# Replacements in a minibinder against a Roadblock/LAMTOR2 protein

The target is a Roadblock/LAMTOR2 domain-containing protein from Geobacteraceae.

Target sequence: MPFKRILTELVDAVPGATGAILVDWEGEAVEQFCHFDEFEMKVIGAHKGIILTRLRELHDGLQLGELEDFMITAGNQKHLVAPVGPEYFLVMTMERSALSGLAQRMARLAVDQLKKEIC

Starting binder: MEEENEEEEEEELEKAYETMEEVFRRLMEFDKSSTFELDIEFRNEEGRDREFLSIYLKMDDEGSLDEALENLKKALEKFIKRRKEKKKKQ

Structure prediction before any mutation:
Amino acid sequence: MPFKRILTELVDAVPGATGAILVDWEGEAVEQFCHFDEFEMKVIGAHKGIILTRLRELHDGLQLGELEDFMITAGNQKHLVAPVGPEYFLVMTMERSALSGLAQRMARLAVDQLKKEIC
Amino acid sequence: MEEENEEEEEEELEKAYETMEEVFRRLMEFDKSSTFELDIEFRNEEGRDREFLSIYLKMDDEGSLDEALENLKKALEKFIKRRKEKKKKQ
């Protein structure tokens, strides 16, 4: 399975990115690559999964179409969260200075690659 | 009939507000940051148009949550209105 390579290439493609994790619906890590503590990355992934679940409930209640991604900027860190099919999601962590548009574009490419491997 | 439609819209908005309030609370508890920016991108089911809901939350002083929730109300109302206008044109 090429998950580690896809995540590593994503992080390398975005200056200021610090890690990425593929997480299943139950909050368990499928694979990750990060420049910091791996347990911390898993905690971030699980937390953002809870947030994603609530945002999908918003989507259903308002008939807004498919949620593509969301970005949280907190202090000096940004977290991009994107669904990968109905049962997985990607989280990418980065420094506040990272280019959000680039991160979103590269993450979208990574999501497409991940979907091919999971589906 | 108009009154019933307005009541349904109000219930949908209230549920949306409750959901977003929970999201903000979870973010504040986890990140413990003085500032938040939350940007949410939606795309329609056809994949041709993208819809954006962008909410800025700054938690560096009192009243930041109230301000974020007020901005949420405005953004959701505008978003729902825009979606209705697109449906009428189709």
């Amino acid at each position: 399975m090429p998950f580690k390579r896809i995540l590593t290439e994503l992080v390398d493609a975005v200056p200021g990115a610090t890690g990425a994790i593929l997480v299943d619906w139950e909050g368990e890590a499928v694979e990750q690559f990060c420049h910091f503590d791996e347990f911390e990355m898993k905690v971030i992934g699980a937390h953002k999964g809870i947030i994603l679940t609530r945002l999908r409930e918003l989507h259903d209640g308002l008939q807004l179409g498919e949620l593509e991604d969301f970005m949280i900027t907190a202090g000096n860190q940004k977290h991009l969260v994107a669904p990968v099919g109905p049962e997985y999601f990607l989280v990418m962590t980065m420094e506040r200075s990272a280019l959000s548009g680039l991160a979103q574009r590269m993450a979208r490419l990574a999501v497409d690659q991940l979907k091919k491997e999971i589906c | 009939m108009e009154e019933e439609n307005e009541e349904e819209e109000e219930e949908e908005l209230e549920k949306a507000y409750e959901t977003m309030e929970e999201v903000f609370r979870r973010l504040m508890e986890f990140d413990k940051s003085s500032t938040f920016e939350l940007d949410i991108e939606f795309r329609n089911e056809e994949g041709r148009d993208r819809e954006f809901l962008s909410i800025y939350l700054k938690m560096d002083d009192e009243g930041s949550l109230d301000e974020a929730l007020e901005n949420l109300k405005k953004a959701l109302e505008k978003f729902i209105k825009r979606r209705k206008e697109k449906k009428k044109k189709q």

Every structure and effect on binding described here is computed, not measured.

## Variant 1: E22H+F42Q+R83K

With E22H+F42Q+R83K, the binder likely ranks below the starting design, which remains the template, the best design so far. In the template, E22 forms a salt bridge with target R54, F42 rests against target H59, L64 and L67, and R83 hydrogen-bonds to the target's L64 backbone. The variant cannot be placed reliably, so any penalty for polar glutamine among leucines is an inference.

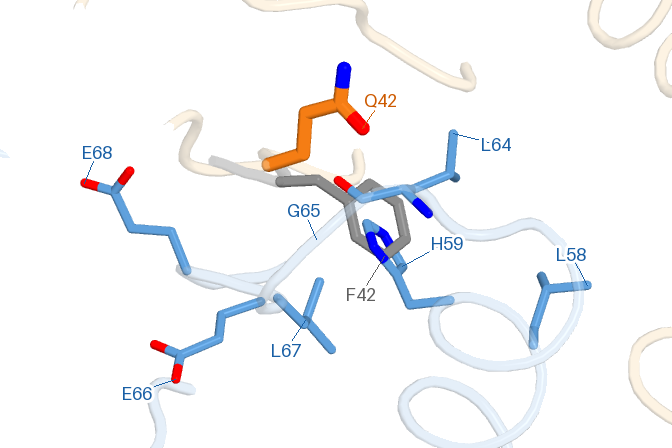
F42Q near target H59, L64 and L67, with the old side chain gray, the new one orange and target residues blue. Here and below, any dashes link polar atoms that lie close in one sampled model; the text follows the consensus of the predictions, so the two can differ.

## Variant 2: F30Y+R50I

The predicted outcome of F30Y+R50I is no real change in binding. F30 contacts target V43, I44 and H47, while tyrosine keeps only H47. Binder position 50 loses its salt bridge to target E68. These losses appear tolerable together, and the template stays.

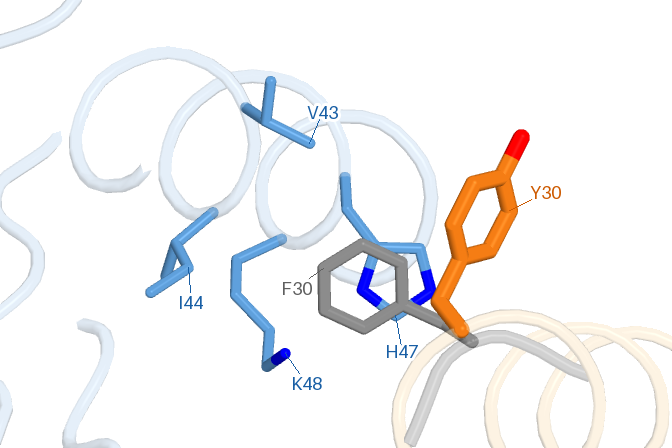
F30Y beside target V43, I44, H47 and K48.

## Variant 3: E12W+V23K

E12W+V23K gives a much looser predicted binder than the template. E12 only grazes target G61 and L62, whereas V23, in the first helix, sits against target I51, R54 and L55. Burying a charge there is a plausible cause, though no dependable model of the complex emerges.

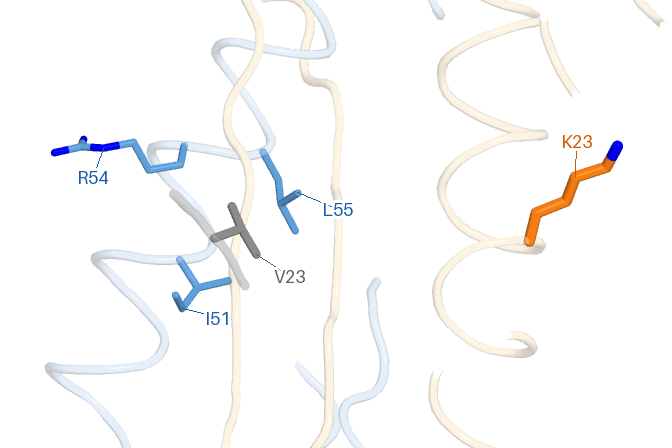
V23K, laid onto the template's pose, near target I51, R54 and L55.

## Variant 4: E22D+E37N+R43H

With E22D+E37N+R43H, the binder likely ranks alongside the template, which is kept. D22 preserves the salt bridge to target R54. N37 keeps the backbone hydrogen bond to target T73 but loses the bridge to target R96. H43 trades a backbone bond with target E66 for a hydrogen bond to target E68.

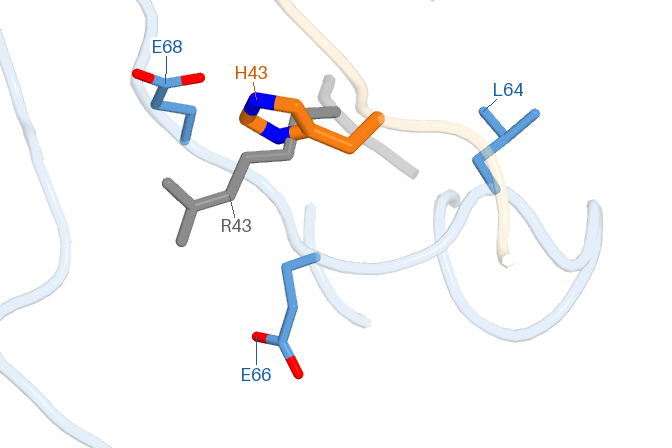
R43H beside target L64, E66 and E68.

## Variant 5: T19I+E37I

The computed outcome of T19I+E37I is a large gain in binding. In the first helix, T19 meets only target R54, while isoleucine also reaches target E57 and L58. In the first strand, I37 gives up the bridge to target R96 but lays its side chain against target T73, keeping their backbone bond. Added nonpolar contact probably helps, though neither replacement is tested alone. This variant becomes the template.

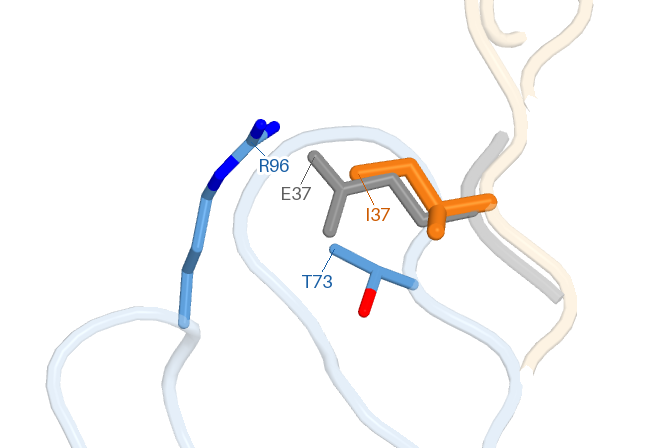
E37I beside target T73 and R96.

## Variant 6: T35I+D66E

T35I+D66E yields a looser modelled binder than the template. Binder position 35 skims target T73, A74 and G75 before and after, and position 66, in the second helix, makes no lasting target contact. Binder F42 loses target L58 and G65, but the replaced residues' own contacts explain little.

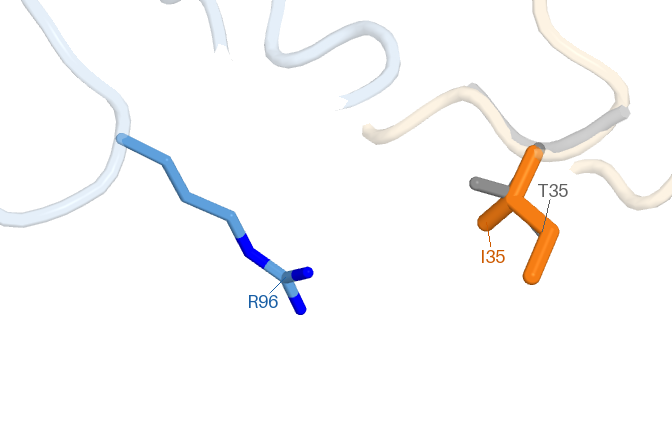
T35I near target R96.

## Variant 7: E18K+R26E+E41R

With E18K+R26E+E41R, the binder likely ranks below the template. K18 loses a marginal contact with target R54, E26 retains target H47, I50 and I51, and R41 gains salt bridges to target E68 and D69 while nearing the like-charged target R108. Binder V23 and L27 lose target L55 and I51, respectively, which may outweigh the new bridges.

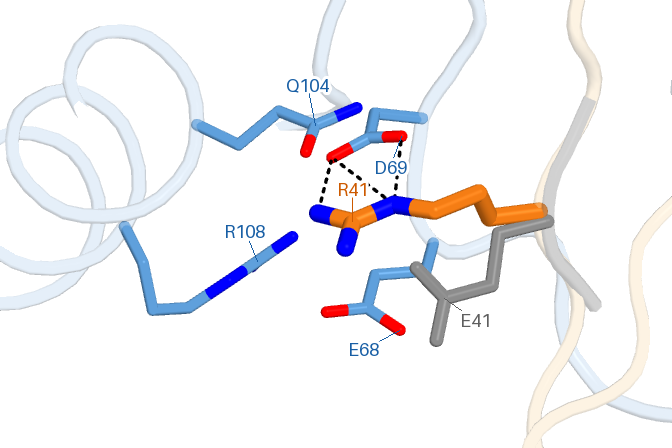
E41R among target E68, D69, Q104 and R108.

## Variant 8: K15V+E22A+E41R

The expected outcome of K15V+E22A+E41R is essentially unchanged binding. V15 brushes target G61, A22 forfeits the bridge to target R54, and R41 pairs with target D69, again close to target R108. Gains and losses may cancel, and the template stays.

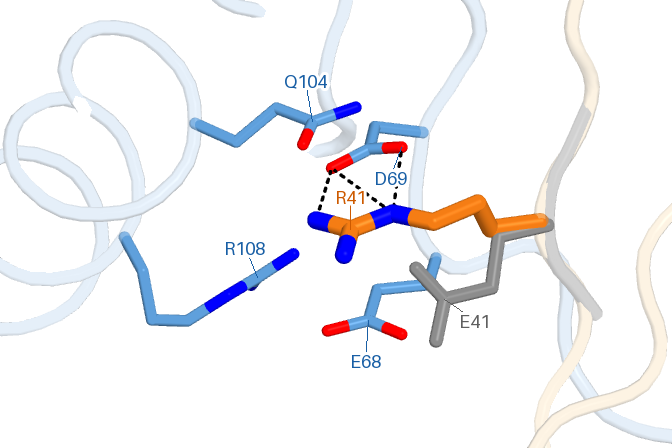
E41R near target E68, D69, Q104 and R108.

## Variant 9: K15I+I40V+L72V

K15I+I40V+L72V produces a tighter predicted binder than the template. I15 gains a glancing contact with target G61. In the first strand, the smaller V40 keeps target L67 and F70 but releases target L55. Binder position 72 has no persistent target contact either way. These contacts do not clearly explain the gain. All three replacements enter the template.

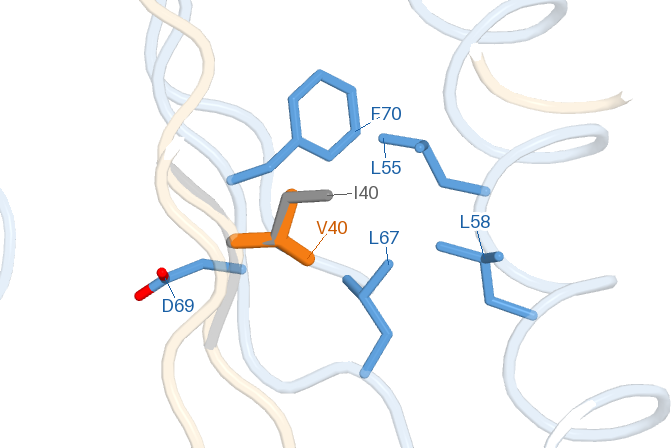
I40V near target L55, L67 and F70.

## Variant 10: R26E+L38F+D39L

With R26E+L38F+D39L, the binder likely ranks far below the template. E26 loses target I50 and I51, while L39 keeps its backbone bond to target M71. F38 retains target L55 and F70 and adds I72, but binder M20 and V23 both lose target L55. The larger ring may crowd the helix out of its seat.

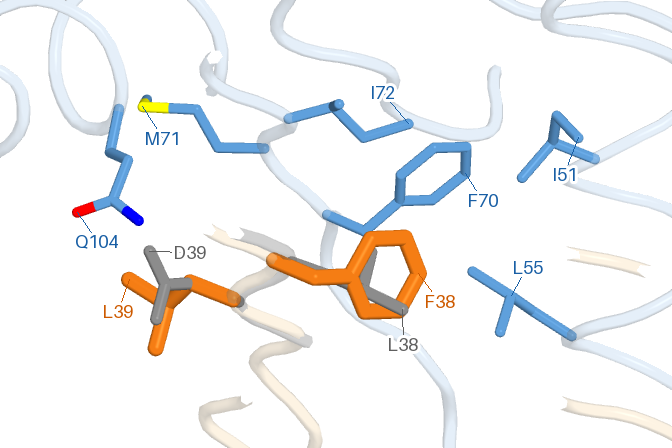
L38F+D39L near target L55, F70, M71 and I72.

## Variant 11: R26E+L27F

The modelled outcome of R26E+L27F is a loss of binding. F27 adds target H47 to its contacts with target I51 and I72. E26 keeps its hydrogen bond to target H47 but loses target I50. Arginine's longer aliphatic stem may cover this helix surface better than glutamate can.

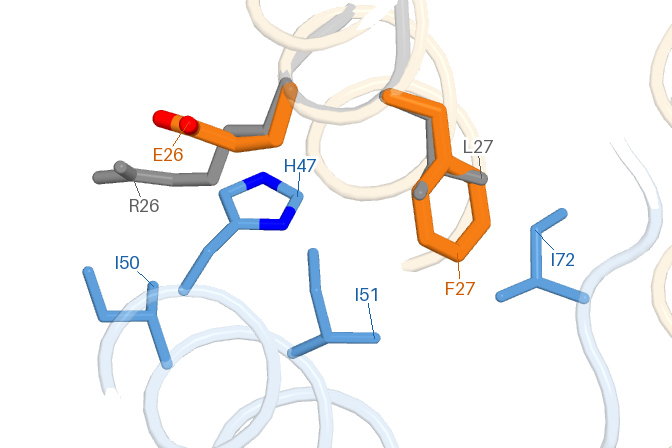
R26E+L27F beside target H47, I50, I51 and I72.

## Variant 12: N5E+L38F

N5E+L38F is computed to bind much more loosely than the template. Binder position 5 has no stable target contact before or after. L38 lies against target L55 and F70, but F38 holds neither, and the binder shifts on the target. Poor accommodation of the ring is the likelier cause.

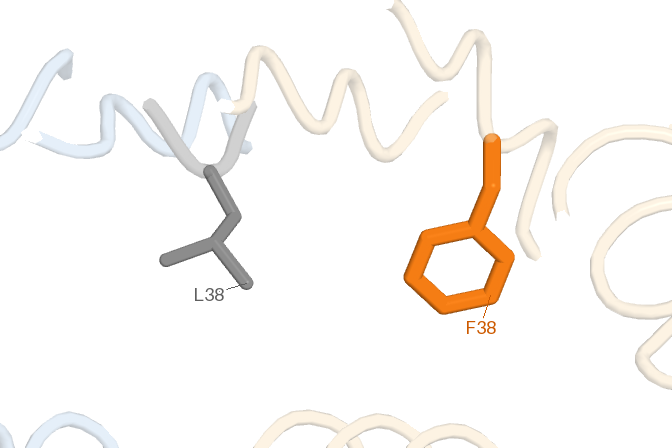
L38F, with the old binder laid onto the new pose and no target residue near enough to draw.

## Variant 13: L27F+M28E+F30Y

With L27F+M28E+F30Y, the binder likely falls far below the template. F27 leaves target I51 for target A74 and H79, keeping I72, and Y30 loses target V43, I44 and H47. Binder position 28 engages the target in neither form. Because F30Y is tolerated in variant 2, M28E or the combination may be unsettling the helix.

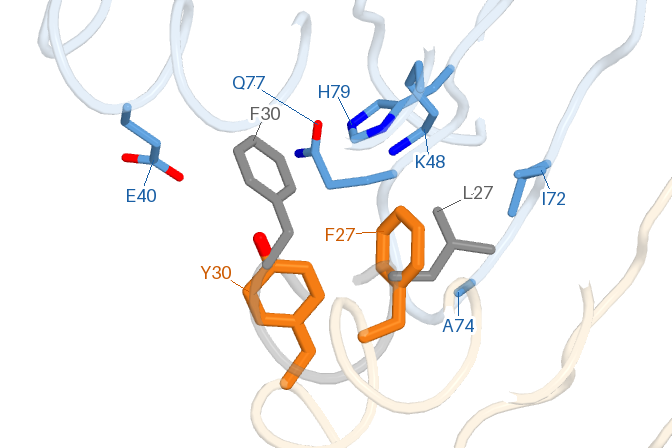
L27F+F30Y near target K48, I72, A74 and H79, with the old binder laid onto the new pose.

## Variant 14: T35I+D39L

The predicted outcome of T35I+D39L is a large loss of binding. I35 remains peripheral and L39 preserves the backbone bond to target M71, so local contacts leave the drop unexplained. Farther away, binder M20 loses target L55 and binder F42 loses target L58, as in variant 10.

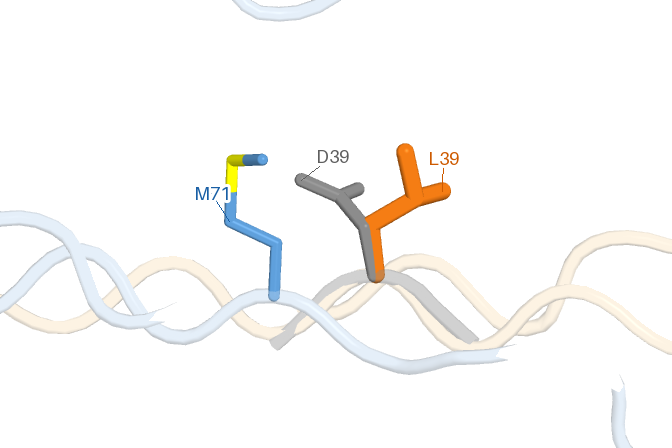
D39L beside target M71.

## Variant 15: L27F+L38F+E41R

L27F+L38F+E41R makes a far looser modelled binder than the template. F27 adds target H47 and A74, F38 adds target I72, and R41 bridges to target E68 and D69. However, binder V23, R26 and F30 lose target L55, I51 and I44, respectively. The new contacts seem to come at the expense of the helix's fit.

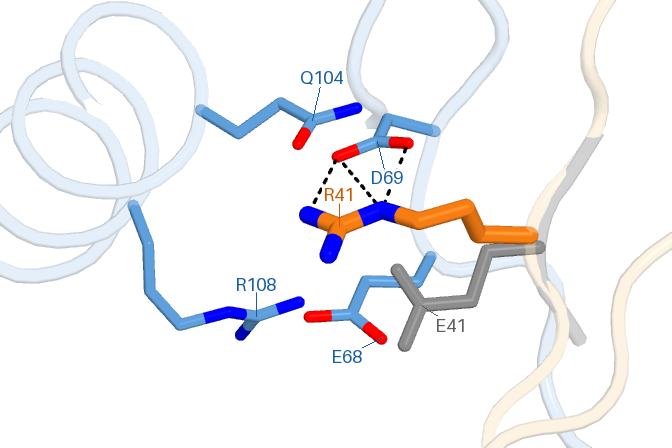
E41R beside target E68, D69, Q104 and R108.

## Variant 16: R26E+L38F

With R26E+L38F, the binder likely ranks far beneath the template. E26 touches target H47 and I51 but loses the hydrogen bond and the contact with target I50. F38 exchanges target F70 for I72, and binder M20 and V40 lose target L55 and L67, again suggesting too much bulk at position 38.

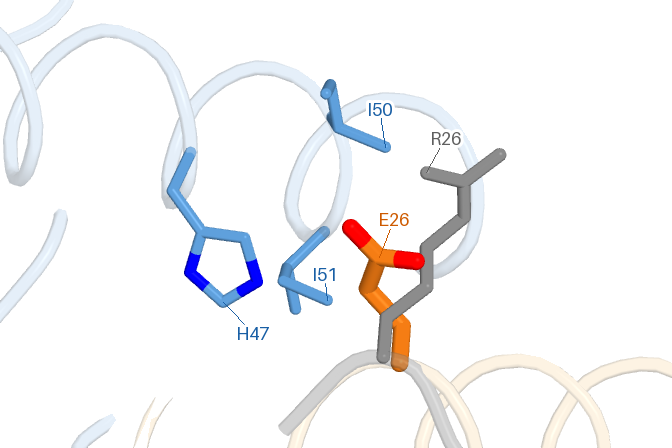
R26E beside target H47, I50 and I51.

## Variant 17: V23M+V40W+F42L

The expected outcome of V23M+V40W+F42L is a steep loss of binding. M23 adds target R54, and W40 abandons target L67 and F70 for target L55 and H59. Where F42 spans target L58 and L64 through L67, leucine only grazes target H59 and L64. The strand's side chains probably no longer match this hydrophobic surface in shape.

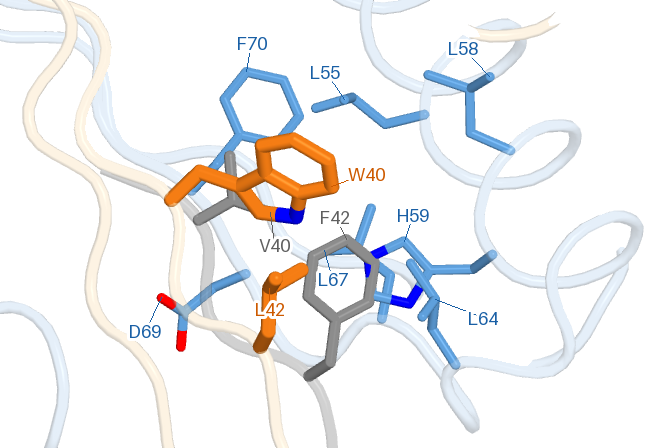
V40W+F42L among target L55, H59, L64, L67 and F70.

## Variant 18: E18K+L27F+E41R

E18K+L27F+E41R is predicted to bind about as tightly as the template, which is retained. K18 loses its faint contact with target R54, F27 adds target H47, and R41 bridges to target D69 near target R108. All three occur in variant 7 or 11 alongside R26E, which points to R26E as the likely liability there.

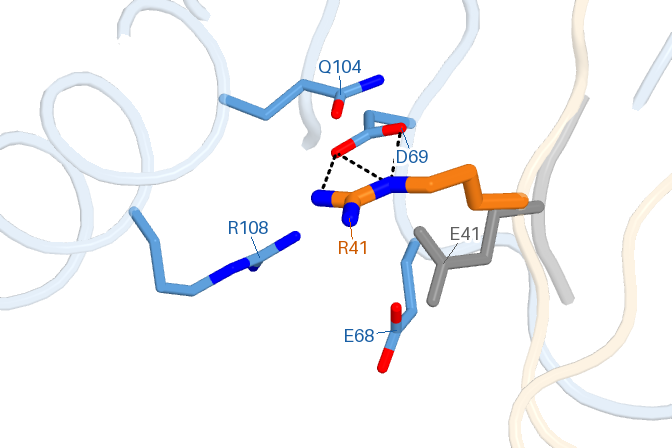
E41R with target E68, D69, Q104 and R108.

## The resulting design

The best design overall is variant 9, carrying K15I+T19I+E37I+I40V+L72V, and it is predicted to bind far better than the start.

Final sequence: MEEENEEEEEEELEIAYEIMEEVFRRLMEFDKSSTFILDVEFRNEEGRDREFLSIYLKMDDEGSLDEALENVKKALEKFIKRRKEKKKKQ

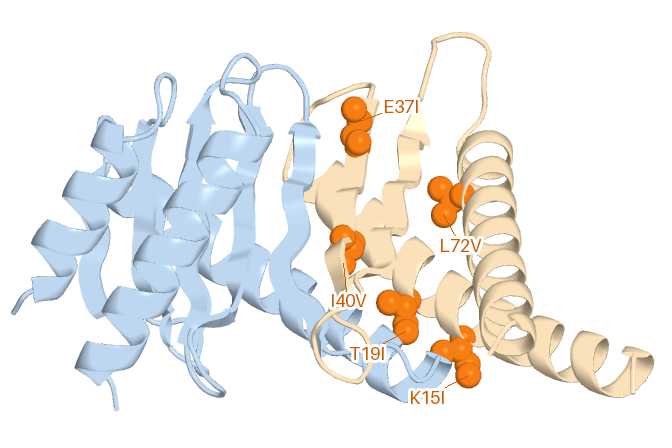
The final complex, with the target pale blue, the binder pale orange and side chains that differ from the start as orange spheres.

## What this target wants from a binder

The predictions favor a strand whose backbone, at binder positions 37, 39, 41 and 43, pairs with the target between E66 and T73. Its preferred side chains are nonpolar and of the right size: isoleucine at 37 against target T73, leucine at 38 and valine at 40 against target F70, and phenylalanine at 42 among target L58, L64 and L67.

They also favor a hydrophobic helix face, with binder I19, M20, V23, L27 and F30 covering the target helix from V43 to L58, and arginine kept at 26. Binder F79, I80 and R83 cover target L62 to L64. Salt bridges from binder positions 22, 37 and 50 appear dispensable, and adding them at 41 brings no evident gain.

The models disfavor phenylalanine at 38 and glutamate at 26 most consistently. Variants with lysine at 23, isoleucine at 35, leucine at 39, tryptophan at 40, or glutamine or leucine at 42 also fare worse, although each of these is seen only in combination with other replacements.